# Antibody Design Against a Paracoccaceae Fibronectin-Binding Protein

The target was a fibronectin-binding protein from Paracoccaceae, possibly a single domain of it.

Target sequence: MDKFRRGMLVALAALPLVQGAQAQGVGLSGAYVAYGLNPDGSAYQGDVTIIHAGQSVAMTWRIGNDTYRGEGTLEGRVLSVNWGDGQPVIYVVMPNGALHGTWADGTALEKLVPD

Its site centred on the strand segments Tyr35–Asn38 and Gly41–Gln45, joined by Pro39 and Asp40. Leu109 and Lys111 also contributed, as did a hydrophobic group comprising Tyr44, Ile63, Tyr68, Trp83 and Trp103. The binder was an antibody Fv, numbered sequentially along each chain.

Starting design: VH: QVQLVQSGAEVKKPGSSVKVSCKASGGTISNHLIGWVRQAPGQGLEWVGSVFAFFDVINYARKFQGRVTITADKSSNIAYMELTSLRFEDTAVYYCARLVLVPPLASAEQRKGLKEVWGQGTTVTVSS VL: QSALTQPPSASGSPGQSVTISCTGTYNDIGGGETVSWYQQHAGKVPKLMIFENSNRPSGVPDRFSGSKSGNTASLTVSGLQAEDEADYYCSSRDSTSGAYVFGGGTKLTVL

Co-folded model of the target and the binder:
Amino acid sequence: MDKFRRGMLVALAALPLVQGAQAQGVGLSGAYVAYGLNPDGSAYQGDVTIIHAGQSVAMTWRIGNDTYRGEGTLEGRVLSVNWGDGQPVIYVVMPNGALHGTWADGTALEKLVPD
Amino acid sequence: QVQLVQSGAEVKKPGSSVKVSCKASGGTISNHLIGWVRQAPGQGLEWVGSVFAFFDVINYARKFQGRVTITADKSSNIAYMELTSLRFEDTAVYYCARLVLVPPLASAEQRKGLKEVWGQGTTVTVSS
Amino acid sequence: QSALTQPPSASGSPGQSVTISCTGTYNDIGGGETVSWYQQHAGKVPKLMIFENSNRPSGVPDRFSGSKSGNTASLTVSGLQAEDEADYYCSSRDSTSGAYVFGGGTKLTVL
């Protein structure tokens, strides 16, 4: 019976669990459009590029004539990115691949929509 | 060019409701902050409220809380403002505006946003 | 009524400078909220002249300038011209409600 259980272990290794391990799922790398609300309630839009390798994420925002860069980690569905402001941007990775986030200690909002 | 075209003038009785429309062309409204402003005859400007439909963020001026509903329809690219329980003092021109985009943490030069766009206004007259 | 206070009128001769004040509280001007200024000619829609305290949209002459100190914002019109005769409104967000407010407005007369 030991070989029978070992065979089932191999079958389990082939299951979508590998894709689900994937908690990072499909991977976050790619181009996104950013839509945001500043702490004062004004709106912004821009472009974002994400490079995702393992648990590490690098982000570049291009908003108006400004470029911002950040680095962070993905833990499960939560992405935390340090961009030099003392407070991170925190996103939840949505099932549809969008990222829903907040910055400025919860007083600002941002959504990233895959291009 | 983005343009906002509002519905036509309305004459209403006290106690009734009015719903003003604001249709965008040459651009979208659901992913922008849309404001509603009124001006009574001979009076100053007054904010009624705002909506950013993409975020489901809506703010009403306290004066109108409970009597106003501001919505946006993504599929038709139309924003609406409905004011209920109309009073004589609600007689005004009602404007919609697509507010300027403001990049975060930009320098003064780089913080120049796109032009703010206003509708032509909708006159609402409340009379018996 | 608005929490933002403006003088009801201001005047100046052509070529002079005029400053219009807008005084609020910590919750709408002093505590980090930003101020916009609007110009309105009689019978016309309002036009944004200043946003983010001091920024000019494209097409606004540089003789219009904005500033903020403490609970008071200021609009300065230098090199005053006849076409500057209009009503001017300050606007900001009230941080306690999240809603925008206007000042009472200032009628600028060019003498």
């Amino acid at each position: 019976m030991d070989k029978f259980r070992r065979g089932m272990l191999v079958a389990l290794a082939a299951l979508p669990l590998v894709q689900g391990a994937q908690a990072q799922g499909v991977g976050l790398s790619g181009a996104y459009v950013a839509y945001g609300l500043n702490p004062d309630g004004s709106a912004y839009q821009g472009d974002v590029t994400i490079i995702h390798a393992g648990q590490s994420v690098a982000m570049t925002w291009r908003i108006g004539n400004d470029t911002y860069r950040g680095e962070g980690t993905l833990e499960g569905r939560v992405l935390s990115v340090n961009w030099g402001d003392g407070q991170p941007v925190i996103y939840v990775v949505m099932p549809n691949g969008a990222l829903h986030g907040t910055w400025a200690d919860g007083t600002a909002l941002e959504k990233l929509v895959p291009d | 060019q983005v343009q906002l075209v509002q519905s036509g003038a309305e004459v209403k009785k006290p106690g009734s409701s009015v719903k003003v429309s604001c249709k965008a062309s040459g651009g979208t409204i659901s992913n922008h902050l849309i404001g509603w402003v009124r001006q009574a005859p001979g009076q100053g400007l007054e904010w009624v409220g705002s909506v950013f439909a993409f975020f489901d963020v809506i703010n009403y001026a306290r004066k109108f809380q409970g009597r106003v509903t501001i919505t946006a329809d993504k599929s038709s690219n139309i924003a609406y403002m409905e004011l209920t329980s109309l009073r004589f003092e609600d007689t005004a021109v009602y404007y919609c505006a697509r507010l300027v985009l403001v990049p975060p943490l930009a320098s003064a030069e780089q913080r120049k946003g796109l032009k703010e766009v206003w509708g032509q206004g909708t006159t609402v007259t409340v009379s018996s | 009524q608005s929490a933002l206070t403006q003088p009801p009128s201001a005047s100046g001769s052509p070529g002079q400078s005029v400053t219009i004040s807008c005084t609020g509280t910590y919750n709408d001007i002093g505590g980090g909220e930003t101020v916009s200024w609007y110009q309105q000619h009689a019978g016309k829609v309002p036009k944004l002249m200043i946003f983010e305290n001091s920024n000019r949209p494209s097409g606004v002459p540089d003789r219009f300038s904005g500033s903020k100190s403490g609970n008071t914002a200021s609009l300065t019109v230098s090199g005053l011209q006849a076409e500057d005769e209009a009503d001017y409104y300050c606007s900001s967000r009230d941080s306690t409600s999240g809603a925008y407010v206007f000042g009472g407005g200032t009628k600028l007369t060019v003498l």

All structures and outcomes described here were computed, and none was measured experimentally.

## 1. Heavy L33A

Heavy L33A produced a large predicted loss against the starting design. Leu33, in CDR-H1, had only grazed target Gly41 and Ala43, yet with alanine the antibody could not be placed reliably. The leucine may have supported neighbouring binding loops.

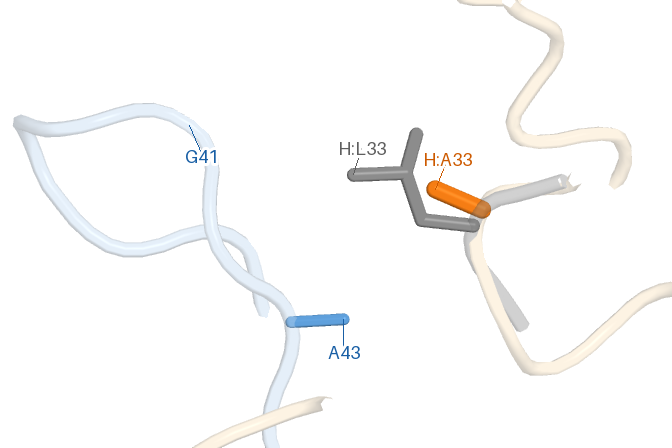
Heavy L33A laid onto the earlier pose near target Gly41 and Ala43, with the old side chain gray, the new one orange and target residues blue. The close-ups each come from a single predicted structure, whose polar contacts are dashed; the text counts only contacts that most of the models share.

## 2. Heavy F55M

With heavy F55M, predicted binding was greatly reduced. Phe55, in CDR-H2, had covered target Tyr35–Leu37 and Leu109–Lys111, whereas methionine gave no dependable binding geometry. Although hydrophobic, its flexible, unbranched chain may have fitted this surface poorly.

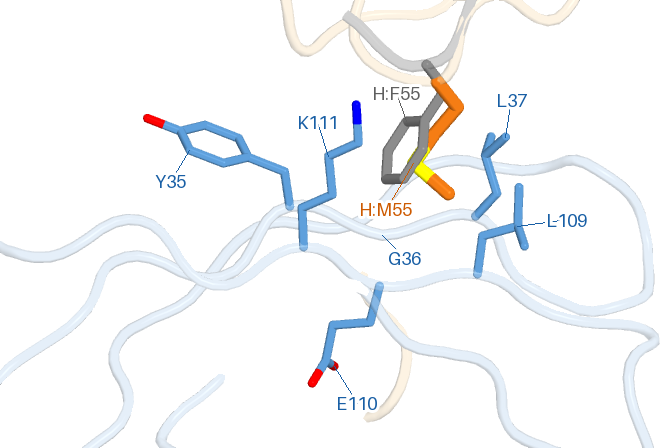
Heavy F55M laid onto the earlier pose beside target Tyr35–Leu37 and Leu109–Lys111.

## 3. Heavy L33F

Heavy L33F was a far poorer predicted binder, and its placement was uncertain. Since both shrinking and enlarging Leu33 were costly, the space beside target Gly41 and Ala43 appeared to require a side chain of intermediate size.

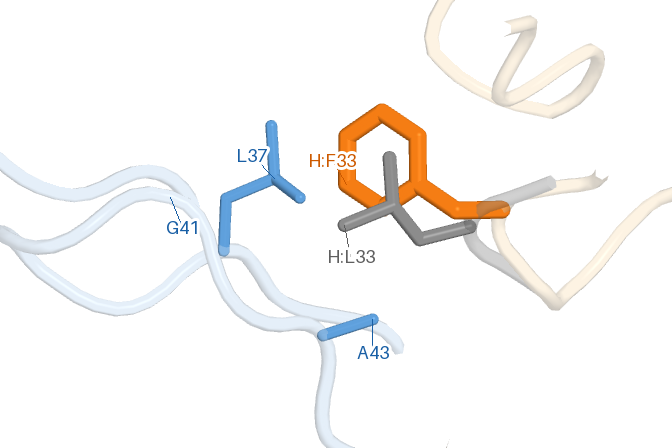
Heavy L33F with target Leu37, Gly41 and Ala43.

## 4. Light E33R

The modelled interaction became much weaker with light E33R, and no reliable complex emerged. Glu33, in CDR-L1, had brushed target Asp40, so a positive charge might have seemed complementary. That marginal contact did not explain the loss.

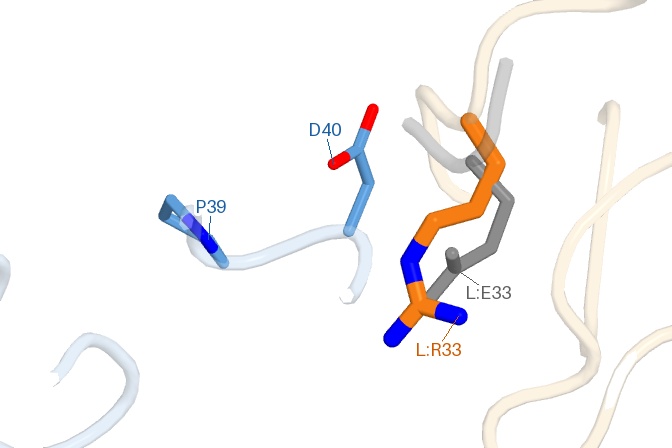
Light E33R laid onto the earlier pose near target Pro39 and Asp40.

## 5. Heavy L105G and light E33L

Combining heavy L105G with light E33L caused a large predicted loss and left the binding mode unresolved. Heavy Leu105, in CDR-H3, had lightly touched target Asp66, Tyr68 and Trp83, and light Glu33 had bordered target Asp40. Glycine may have loosened the loop, or the glutamate may have been needed; the effects could not be separated.

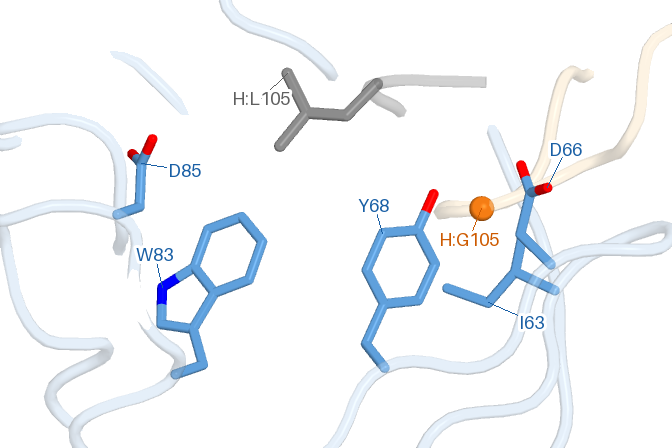
Heavy L105G laid onto the earlier pose near target Asp66, Tyr68 and Trp83.

## 6. Heavy F54I

Heavy F54I improved predicted binding and became the running best. Phe54, in CDR-H2, had rested against target Tyr35, Lys111 and Val113. Isoleucine gave up Val113 but kept the others, including the hydrogen bond from its backbone to Lys111. A compact, branched side chain may have sat more comfortably there.

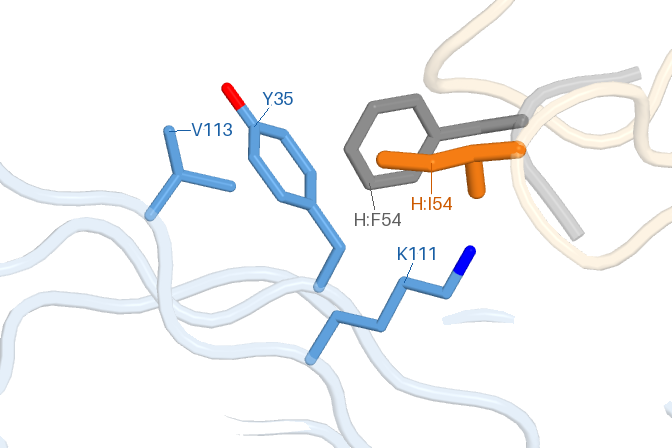
Heavy F54I with target Tyr35, Lys111 and Val113.

## 7. Heavy A108S

Heavy A108S left predicted binding essentially unchanged and was not retained. Neither alanine nor serine at this CDR-H3 position made lasting contact with the target, so the added hydroxyl had no evident partner there.

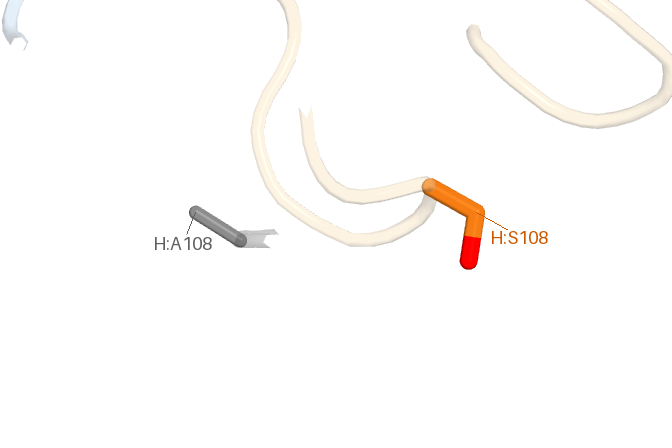
Heavy A108S, with the old binder laid onto the new pose and no target residue close enough to draw.

## 8. Heavy F55L and L105F

Together, heavy F55L and L105F gave a predicted gain and became the running best. Leu55 held target Gly36, Leu37 and Lys111, while losing the phenylalanine's contacts with Tyr35, Leu109 and Glu110. Where Leu105 had met only target Tyr68, Phe105 also reached Trp83 and Trp103, plausibly fitting well among these aromatic rings. Light Thr34 also settled against target Asp40. This comparison alone could credit neither edit.

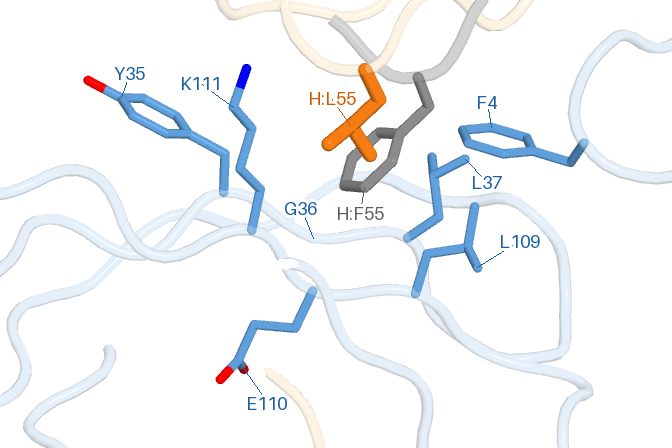
Heavy F55L with target Tyr35–Leu37 and Leu109–Lys111.

## 9. Heavy V100P

Heavy V100P was a better predicted binder and was carried forward. Like valine, proline only skimmed target Ala43, but contacts shifted elsewhere. Heavy Asn31 gained a hydrogen bond to target Gln45 and heavy Leu33 reached target Ser42, while heavy Leu101 left target Gln45 and light Thr34 released target Asp40. Proline restricts the backbone and may have held CDR-H3 in a favourable conformation.

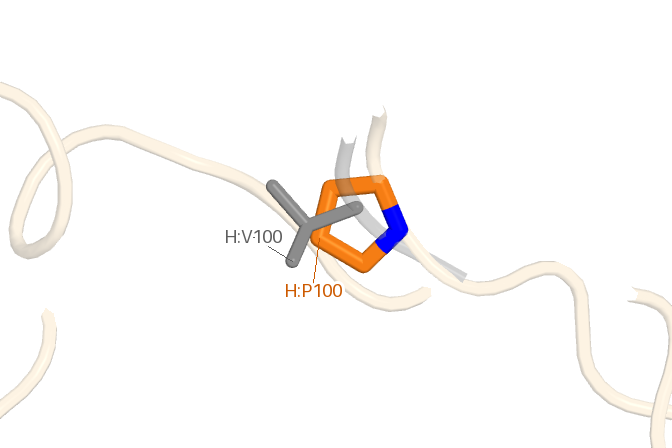
Heavy V100P, with no target residue close enough to draw.

## 10. Heavy P104R

Predicted binding fell sharply with heavy P104R. Pro104, in CDR-H3, had nestled against target Tyr44, Ile63 and Trp103, whereas the arginine variant had no trustworthy placement. A long, charged side chain probably suited this hydrophobic patch poorly, and proline's rigidity was also lost.

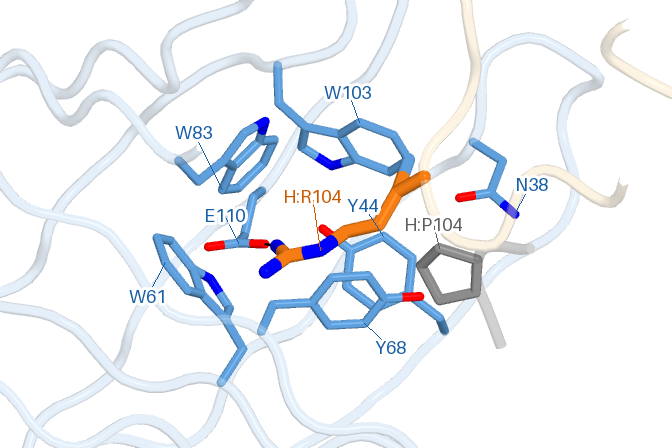
Heavy P104R with surrounding target residues, including Tyr44, Tyr68, Trp83 and Trp103.

## 11. Heavy L55F

The reversion, heavy L55F, weakened the modelled interaction. Phenylalanine kept the leucine's contacts with target Tyr35–Leu37 and Lys111 and added Leu109 and Glu110, while heavy Gln110 gained a hydrogen bond to target Asp66. Leucine was thus preferred in this background despite touching less. Given the methionine result, shape probably mattered more than size alone.

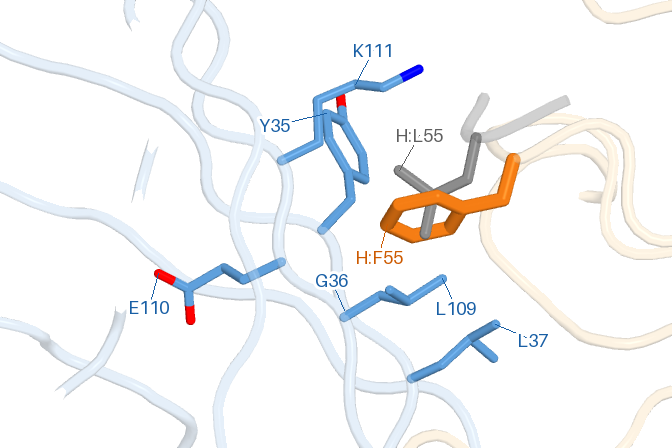
Heavy L55F with target Tyr35–Leu37 and Leu109–Lys111.

## 12. Heavy Q110E

Heavy Q110E made no appreciable difference to predicted binding, and the running best stood. Gln110, in CDR-H3, had scarcely met target Asn65, whereas glutamate lay against it and hydrogen-bonded to its backbone and side chain. Repulsion from nearby target Asp66 may have cancelled the benefit.

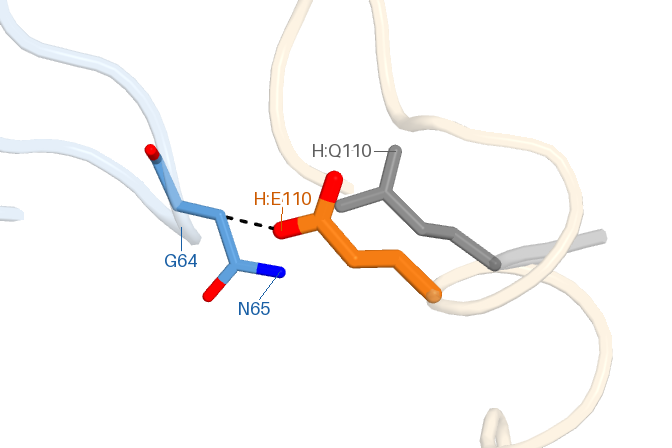
Heavy Q110E with target Gly64 and Asn65.

## 13. Heavy P103L

Heavy P103L brought a predicted loss. Pro103, in CDR-H3, had lain against target Gly64, and leucine reached Ile63 as well. The added hydrophobic contact perhaps did not compensate for a less constrained loop.

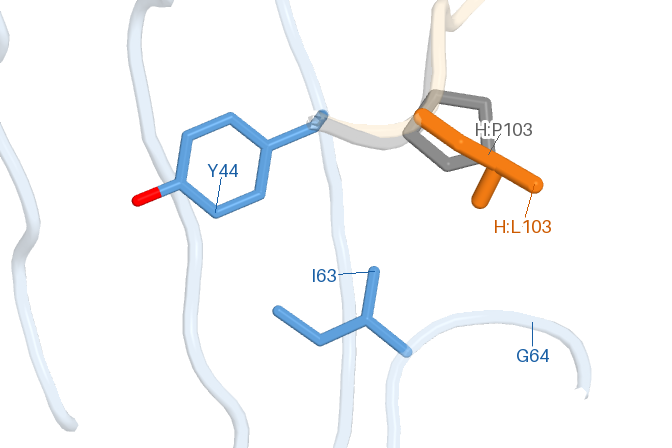
Heavy P103L with target Tyr44, Ile63 and Gly64.

## 14. Heavy I54G

Heavy I54G greatly reduced predicted binding, leaving no credible arrangement of the complex. Ile54 had leaned on target Tyr35 while its backbone hydrogen-bonded to target Lys111. Glycine removed the hydrophobic side chain that both isoleucine and phenylalanine had supplied, and may have loosened that backbone.

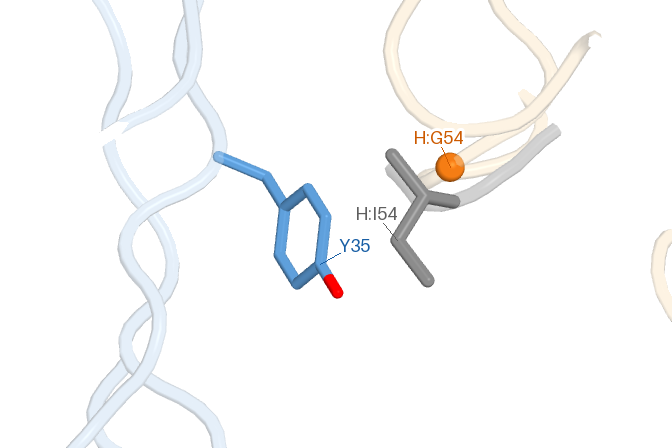
Heavy I54G laid onto the earlier pose beside target Tyr35.

## 15. Heavy L101F

The modelled interaction grew weaker with heavy L101F. Leu101, in CDR-H3, had covered target Ala43 and Tyr44; phenylalanine kept Tyr44 but exchanged Ala43 for Gln45. The ring may have been too bulky to lie close to the strand.

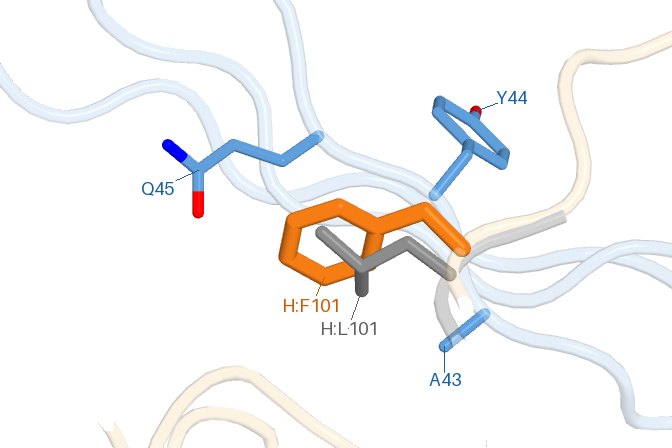
Heavy L101F with target Ala43, Tyr44 and Gln45.

## 16. Heavy V102Y

Heavy V102Y was a much poorer predicted binder. Like valine, tyrosine at this CDR-H3 position touched target Ser42 and hydrogen-bonded through its backbone to target Asn38 and the backbone of Ala43. These unchanged contacts did not explain the loss, although valine's β-branching may have better supported the strand-like pairing.

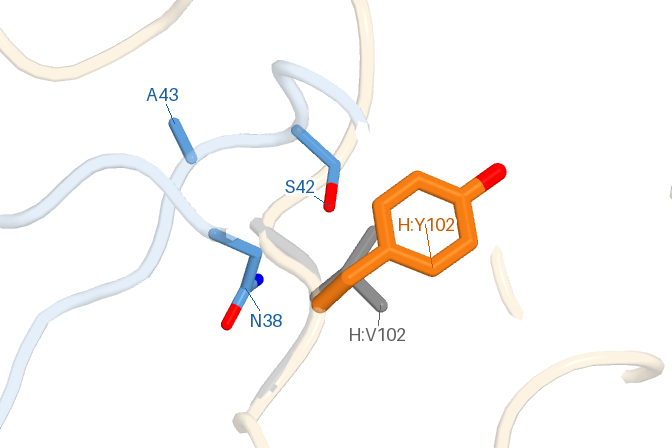
Heavy V102Y with target Asn38, Ser42 and Ala43.

## 17. Heavy Q110E and K115M

Pairing heavy Q110E with K115M left predicted binding about the same, and neither edit was kept. Glu110 again engaged target Asn65 more closely than glutamine had, hydrogen-bonding to its backbone while sitting near the like-charged Asp66. Position 115, also in CDR-H3, had no persistent target contact as lysine or methionine.

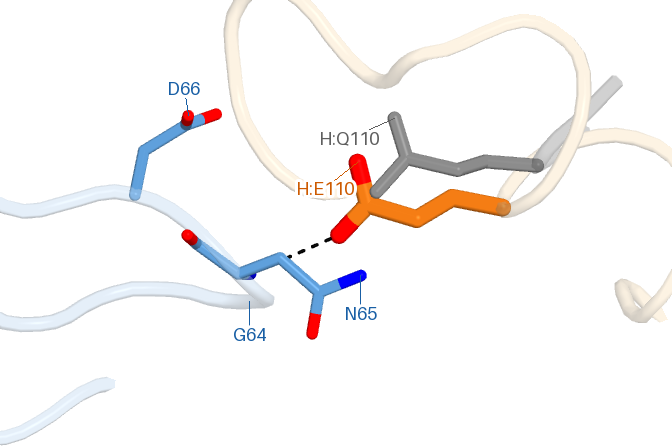
Heavy Q110E with target Gly64, Asn65 and Asp66.

## What the predictions favoured

The best overall was design 9, which carried heavy F54I, F55L, V100P and L105F. It was a far better predicted binder than the starting design, with a confidently modelled interface.

Final design: VH: QVQLVQSGAEVKKPGSSVKVSCKASGGTISNHLIGWVRQAPGQGLEWVGSVFAILDVINYARKFQGRVTITADKSSNIAYMELTSLRFEDTAVYYCARLPLVPPFASAEQRKGLKEVWGQGTTVTVSS VL: QSALTQPPSASGSPGQSVTISCTGTYNDIGGGETVSWYQQHAGKVPKLMIFENSNRPSGVPDRFSGSKSGNTASLTVSGLQAEDEADYYCSSRDSTSGAYVFGGGTKLTVL

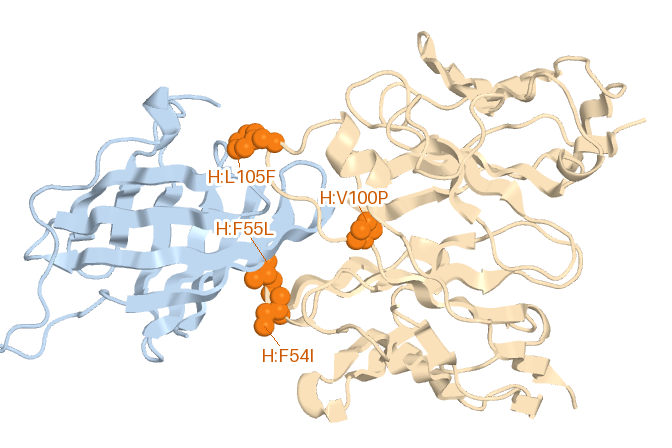
The final complex, with the target pale blue, the binder pale orange and side chains that differ from the start as orange spheres.

The heavy chain carried most of the interface. In CDR-H2, the predictions favoured branched aliphatic side chains: Ile54 against target Tyr35, and Leu55 across target Tyr35–Leu37 and Lys111. In CDR-H1, they favoured the medium-sized Leu33 beside target Leu37, Ser42 and Ala43.

In CDR-H3, they favoured prolines at 100, 103 and 104, with Leu101 and Val102 along the target strand at Ser42–Tyr44, where Val102 supplied backbone hydrogen bonds. Pro104 and Phe105 occupied the target's aromatic patch, although L105F was never tested alone. The edits tried at heavy 108, 110 and 115 mattered little.

The predictions argued against aromatic rings at heavy 33, 101 and 102, and against alanine at heavy 33, glycine at 54, methionine at 55, leucine at 103 and arginine at 104. Light Glu33 was best left in place, since both designs that replaced it had large predicted losses. Overall, the predictions favoured well-fitted hydrophobic side chains on constrained loops, and additional contacts alone did not ensure a gain.